The starting design is a 90-residue helical minibinder set against MTR2, an mRNA transport regulator from Pichia.

Target: MNGFQIAGQSQPNGFQNRDNSATVENYLTKLLESLDEPISNQQAIMKILPQLHQNPRIIINGNPFGSREQFQQLWARLPLSNHQITSCDVHFIPTNNTNNPSDGQYIVSAHLKVRFDESGKNKIGETASFNNTTTSSTRNIWSHWFGVSLSLVADSTIISNSNTEAISIWDYRFTENPISSVFKVN

Starting binder: MHRLRSTKEELLRVAEVLERYADLLDRLMRGEVSPEEFVREDERLRREFAEALAGMPEDDKPFFVRIPFYYAMKSEALRRKAQELRAQLS

Modelled complex:
């Protein structure tokens, strides 16, 4: 048995939810790993978070954010990131479709931590350099960890095909301001 | 603690670039710039930032290279940093 155990070891109504919850958490893990990858070229910008609907509701730090395309452009210009999930709650909302009880949406509420590379490079590389002939160090200089609250809504189709455009809501919020500056002027 | 040896004019120019980038981010977040316009302005501001750093002592540069764009999702953080720079120059 590859399941979560609770005191008293009750099994029957938890199996489907636990199996799907683990699948959905793995889905989120893969999304975050993909968001943490460097971007190899300009064409790859359009492949950032391809699981978004074409007209998703994107919320950044509590404010509505423009289009999917504007998010992709912004994300490509951020420094390299490294996310970890600290907790993940999955809730399934079925449709009233008696032909397929697996139809519905997953509501995912996660607490994450994230750190960013402070070397001065963004995810598409050194696109703004003070030296066009010299390659600076490729070593990441990680910030401290920042808290993130992530909420998303995804169509249940993600269980059978994780590549579909299934995410209708993406709500990403830092739970604290990033603080990384160390310079002073004398 | 690292002591910056950059001139006041160099630090002021950095503060100005940070403020303009914060303005660009606010406009993007409000849907007031197209993706194509954002890319052009981002590239221009990154170049201006690199130019502001170019004359600085090499020991100072890592402190500035680490700032401008990891805050990109929070324009107020960029404004706070610019204000801190300006306050230290007065």
């Amino acid at each position: 048995m590859n399941g979560f155990q609770i005191a008293g070891q009750s099994q029957p109504n938890g199996f489907q939810n636990r199996d799907n919850s683990a699948t959905v958490e793995n889905y989120l893990t893969k999304l975050l790993e993909s968001l943490d990858e460097p971007i190899s070229n300009q064409q790859a910008i359009m492949k950032i978070l391809p699981q978004l609907h074409q007209n998703p509701r994107i919320i950044i730090n509590g404010n509505p954010f423009g289009s999917r395309e504007q998010f992709q452009q912004l994300w490509a210009r951020l420094p390299l990131s490294n996310h970890q999930i600290t907790s993940c709650d999955v809730h399934f909302i079925p449709t009233n479709n008696t032909n397929n009880p697996s139809d519905g949406q997953y509501i995912v509420s996660a607490h994450l931590k994230v750190r960013f590379d402070e070397s001065g490079k963004n995810k598409i590389g050194e696109t703004a350099s003070f030296n066009n002939t010299t390659t600076s160090s490729t070593r990441n200089i990680w910030s401290h960890w920042f808290g993130v609250s992530l909420s998303l809504v995804a169509d249940s189709t993600i269980i059978s095909n994780s590549n579909t455009e299934a995410i209708s809501i993406w709500d990403y919020r830092f739970t604290e301001n990033p603080i990384s500056s160390v310079f002073k002027v004398n | 603690m690292h002591r910056l040896r950059s001139t006041k004019e160099e630090l002021l120019r950095v503060a100005e670039v940070l403020e303009r980038y914060a303005d660009l981010l606010d406009r993007l977040m409000r849907g007031e710039v197209s993706p194509e316009e954002f890319v052009r302005e981002d590239e221009r501001l990154r170049r201006e930032f690199a130019e502001a750093l170019a004359g600085m002592p090499e020991d100072d540069k890592p402190f500035f290279v680490r700032i401008p764009f990891y805050y990109a999702m929070k324009s107020e953080a960029l404004r706070r940093k610019a204000q801190e720079l300006r306050a230290q120059l007065s």

Binder helices 1 and 2 lie against the target's F65 and its helical stretch from E69 to R77. In the loop after helix 3, binder M73 nestles among target I60, W75, L78, Y172 and F174, while the binder's two ends meet target F183 to V185. All complexes here are computer models, and the binding outcomes are predictions drawn from them, not measurements. Each round mutates the reference, the best binder so far.

The first round makes F38->H + L85->Y. Binder F38 rests on target Q73, L74 and R77, and L85 on target F183. The pair is predicted to be damaging, and no reliable pose emerges. Both mutations bring polar groups into nonpolar contacts, so either could be responsible.

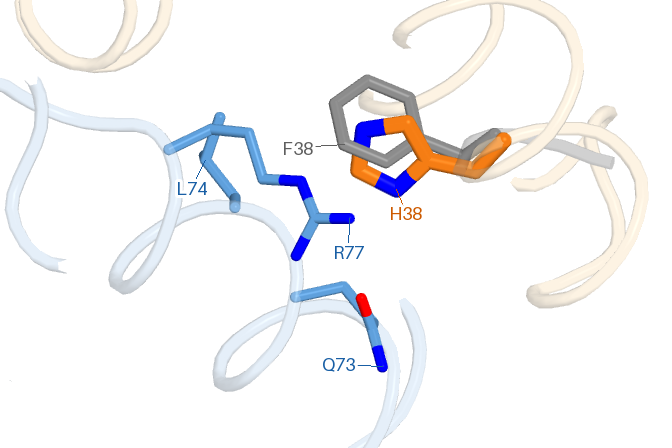
F38->H beside target Q73, L74 and R77, with the old side chain gray, the new one orange and target residues blue. The close-ups each come from a single predicted structure, whose polar contacts are dashed; the text follows the consensus of the predictions, so the two can differ.

Round 2 tries F69->V in helix 3, where the phenylalanine only grazes target R77 and P79. This is predicted to be tolerated, leaving the reference unchanged. Valine packs against target P79 and F116, and binder F49 and P68 reach target F130, but contacts lost elsewhere may offset these gains.

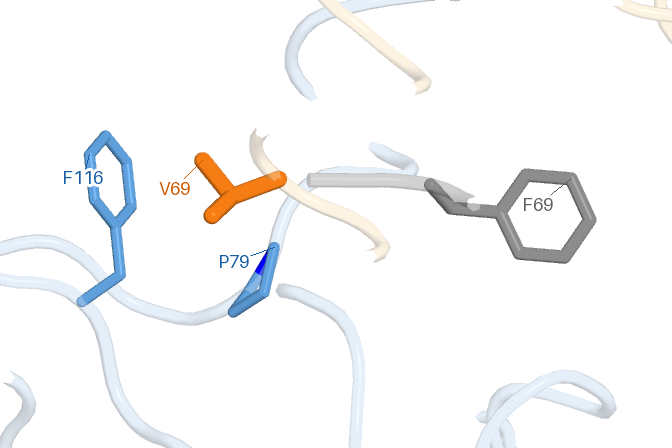
F69->V with target P79 and F116.

Round 3 combines F69->V + R80->N, the latter replacing a helix 4 arginine that brushes target N177. The prediction is again a tolerated change, and it is not kept. The pose shifts, V69 meets target F116 and F174, and N80 finds no lasting partner. Neither original side chain seems essential.

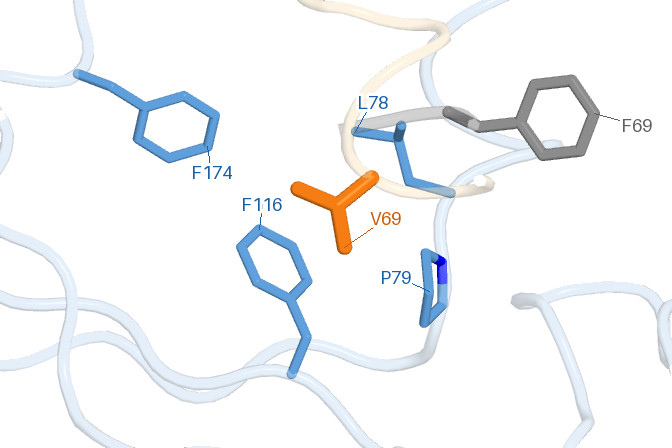
F69->V with target L78, P79, F116 and F174.

In round 4 the mutations are L25->I + R46->L. Binder L25 lightly touches target L74, while R46 hydrogen-bonds to the backbone of target R77 and leans on A128. Together they are predicted to be damaging, with no dependable pose. Leucine cannot supply that hydrogen bond, though the branched isoleucine might also disturb helix 1.

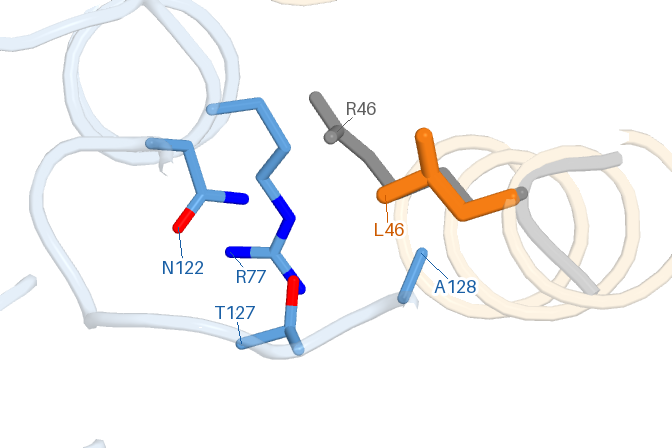
R46->L with target R77, N122, T127 and A128.

L28->R, in round 5, replaces a helix 1 leucine lying against target F65, Q70 and L74. The modelled effect is damaging, and the binder has no trustworthy placement. A long, charged side chain probably suits this largely nonpolar patch poorly.

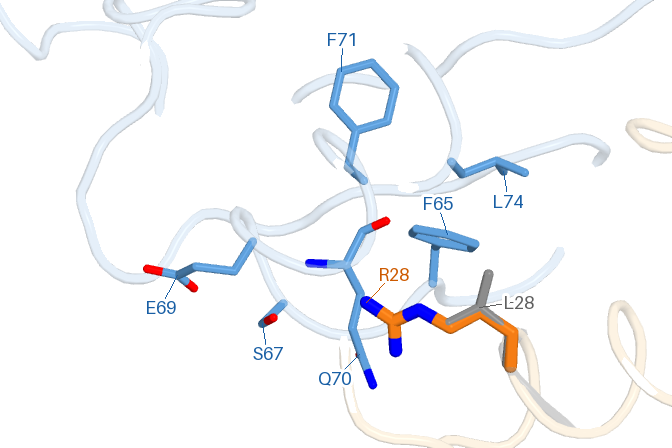
L28->R with target F65, S67, E69, Q70, F71 and L74.

Round 6 introduces M29->F + K74->S. Binder M29 contacts target I60 and F65, and K74 lies on target F174 and P178 while hydrogen-bonding to N177. The pair is predicted to be tolerated and is set aside. F29 packs on target N63 and F65, whereas S74 just skims target N61. The lysine's contacts may be dispensable, or the new ring may compensate for them.

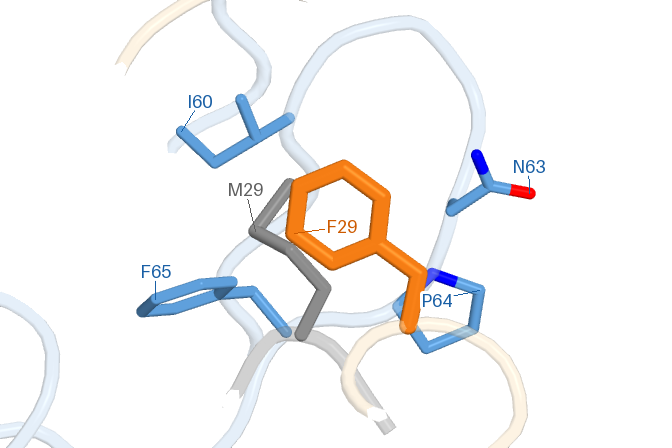
M29->F with target I60, N63, P64 and F65.

Round 7 brings K61->S + A72->S to helix 3, where K61 scarcely reaches target F130 and A72 sits on target L78. A damaging effect is predicted, without a credible pose. Serine favors helices less than either original residue, and at position 72 it puts a hydroxyl beside a leucine, but the two mutations cannot be separated.

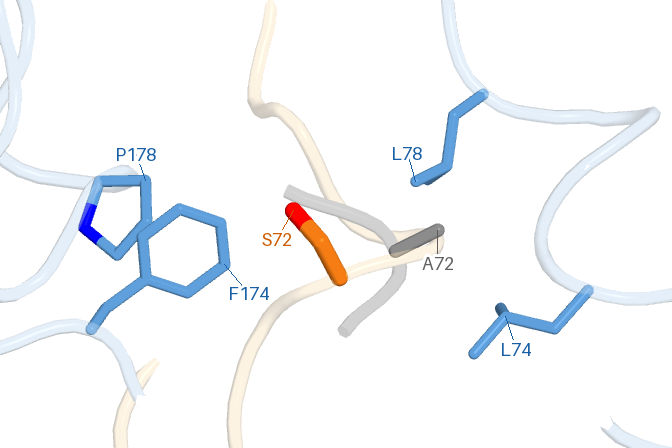
A72->S with target L74, L78, F174 and P178.

F38->M + Q88->K follow in round 8. Binder F38 lies across target Q73, L74 and R77, and Q88 both packs on target V185 and hydrogen-bonds to its backbone. The combination is predicted to be tolerated, so the reference stands. M38 only brushes target Q73, and K88 keeps the packing without the hydrogen bond. Since contacts thin out at little apparent cost, position 38 does not seem to require a ring.

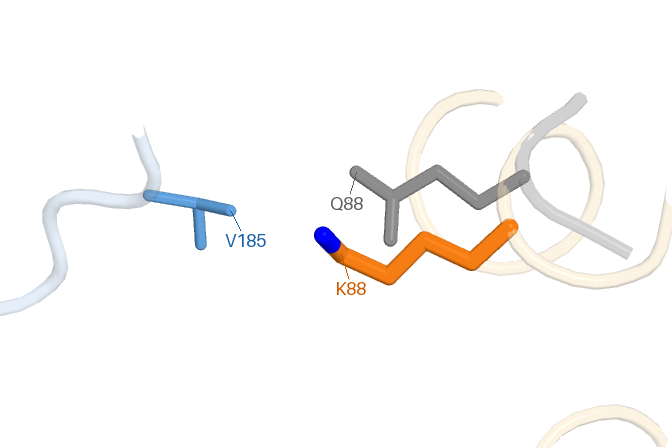
Q88->K with target V185.

Round 9 makes L25->N, at the leucine that has only a glancing contact with target L74. It is predicted to be damaging and yields no convincing pose. So small a contact hardly explains this. Leucine may instead support the binder's own fold, which polar, helix-disfavoring asparagine would do poorly.

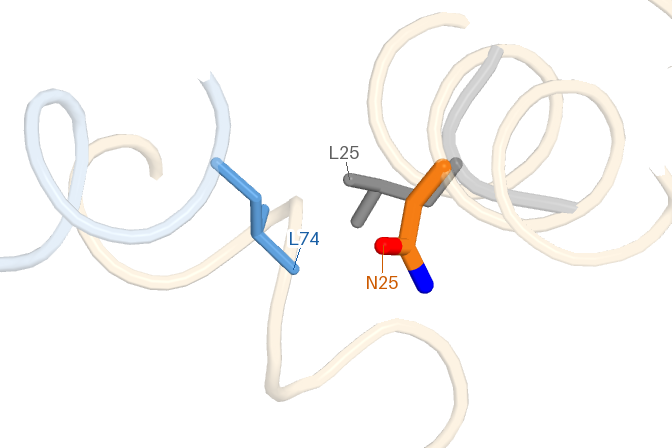
L25->N with target L74.

Round 10 pairs A50->R + S75->Y. In helix 2, A50 sits against target F130, while S75 in helix 4 has no consistent partner. These mutations are predicted to be advantageous, and both enter the reference. R50 grazes target A128, Y75 grazes target N63, and binder V65 gains target N131. Larger side chains may extend the interface, although such light contacts leave the gain largely unexplained.

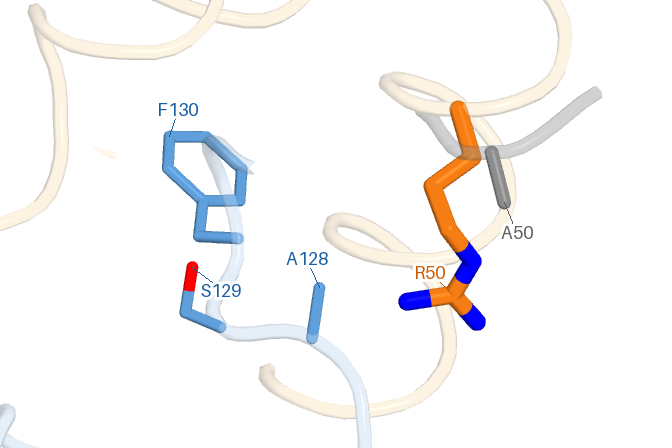
A50->R with target A128, S129 and F130.

Round 11 tests M29->F + F69->I. In the current reference, M29 packs on target I60 and F65 and shares a backbone hydrogen bond with G66, while F69 rests on target P79. The result is predicted to be advantageous, and both mutations are carried forward. F29 keeps the methionine's contacts and adds target N63, I69 stays on P79, and binder L28 regains target L74. The ring may fill its patch better, but M29->F brought no gain alongside K74->S, so the benefit may depend on I69 or the mutations already adopted.

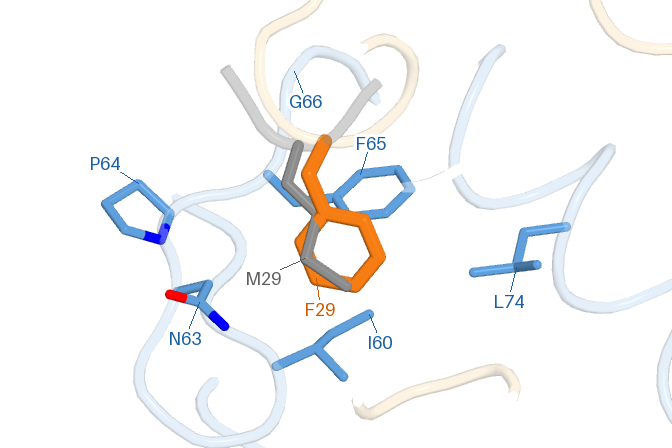
M29->F with target I60, N63, P64, F65, G66 and L74.

K74->D, in round 12, reverses the charge of a loop residue that now touches target N61 and hydrogen-bonds to N177. Modelling predicts it to be advantageous, and it joins the reference. D74 keeps the N61 contact without the hydrogen bond. Elsewhere, binder F29 reaches target L74, and binder P35 moves from target E69 and Q70 to Q73. No new bond from the aspartate explains the gain, which may reflect a subtle reseating of the binder.

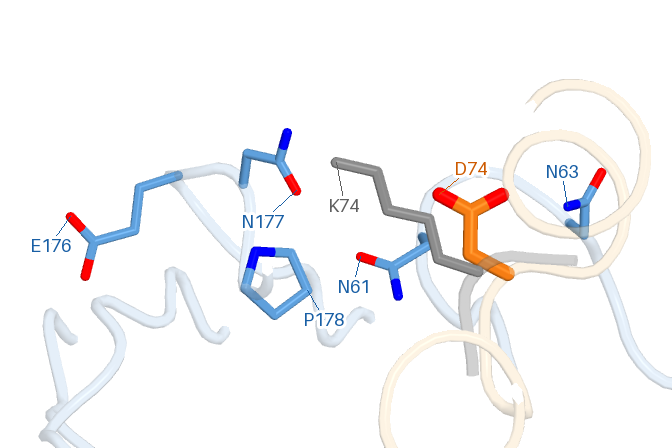
K74->D with target N61, N63, E176, N177 and P178.

Round 13 makes R46->A. This binder arginine packs on target F130 and hydrogen-bonds to the backbone of target R77, despite their like charges. The truncation is predicted to be damaging and is dropped. A46 hardly reaches target S129. Binder D42 also loses its salt bridge to target R77, and R50 loses a hydrogen bond it had formed to the backbone of target S129. R46 thus seems to organize a polar network, consistent with the result for the leucine-containing pair in round 4.

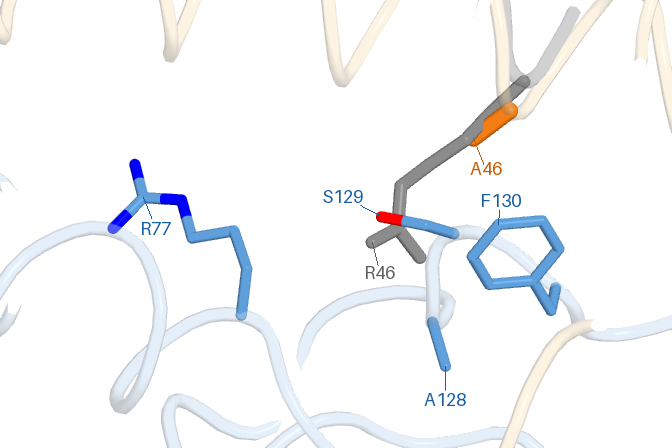
R46->A with target R77, A128, S129 and F130.

Round 14 applies F29->M + Y71->M. Binder F29 covers target I60, N63, F65 and L74, while Y71 hydrogen-bonds to target N177 and lies on P178 and I179. The prediction is strongly damaging, and the reference holds. M29 retains only target F65 and the backbone bond to G66, and M71 has no stable contact. Losing aromatic packing at two sites is a likely cause, though each site's share is unknown.

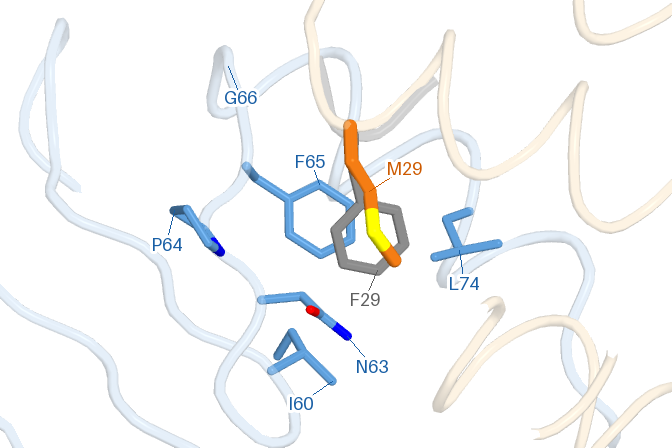
F29->M with target I60, N63, P64, F65, G66 and L74.

In round 15, I67->T + E76->Q alters a helix 3 isoleucine packed on target I179 and a helix 4 glutamate just touching target N63. This pair is predicted to be damaging and is not adopted. T67 loses its hold on the target, while Q76 hydrogen-bonds to N63. The new bond plausibly fails to repay the lost hydrophobic contact, but neither mutation is tested alone.

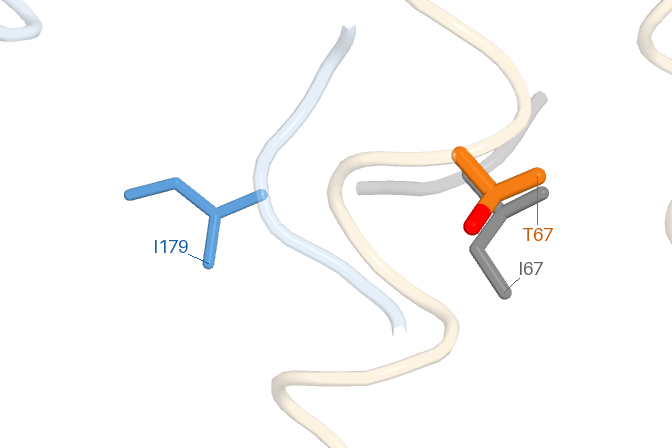
I67->T with target I179.

The best design overall is the round 12 reference, carrying M29->F + A50->R + F69->I + K74->D + S75->Y. It is predicted to bind far better than the start, with a confidently modelled interface.

Final binder: MHRLRSTKEELLRVAEVLERYADLLDRLFRGEVSPEEFVREDERLRREFREALAGMPEDDKPFFVRIPIYYAMDYEALRRKAQELRAQLS

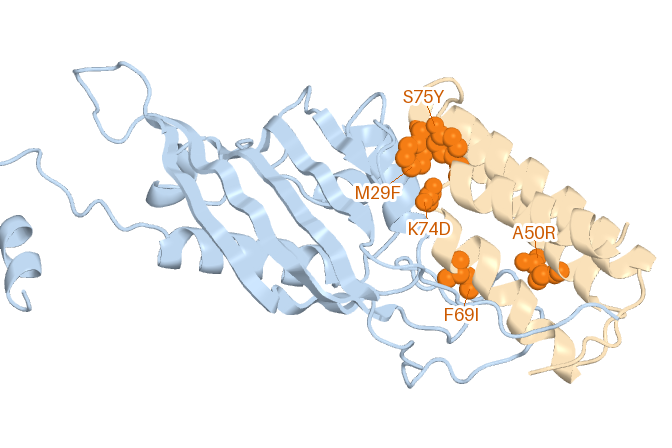
The final complex, with the target pale blue, the binder pale orange and side chains that differ from the start as orange spheres.

Against this target, the predictions favor nonpolar packing bordered by well-placed polar bonds. Binder L28 and F29 cover the patch around target F65 and L74, and M73, never varied here, fills the pocket around target I60, W75 and F174. Hydrophobic I67 and aromatic Y70 and Y71 line the target's loop at P178 and I179, while I69 meets target P79 and F130. Around target R77, the models favor a long hydrogen-bond donor at binder position 46, accompanied by salt bridges from D42 and E43. Aspartate is preferred to lysine at binder position 74, and R50 and Y75 are favored as a pair.

The predictions argue against arginine at binder position 28, asparagine at 25 and truncation of R46. Less certainly, because the mutations came in pairs, they also discourage removing the rings at 29 and 71 or placing small polar residues at 67 and 72.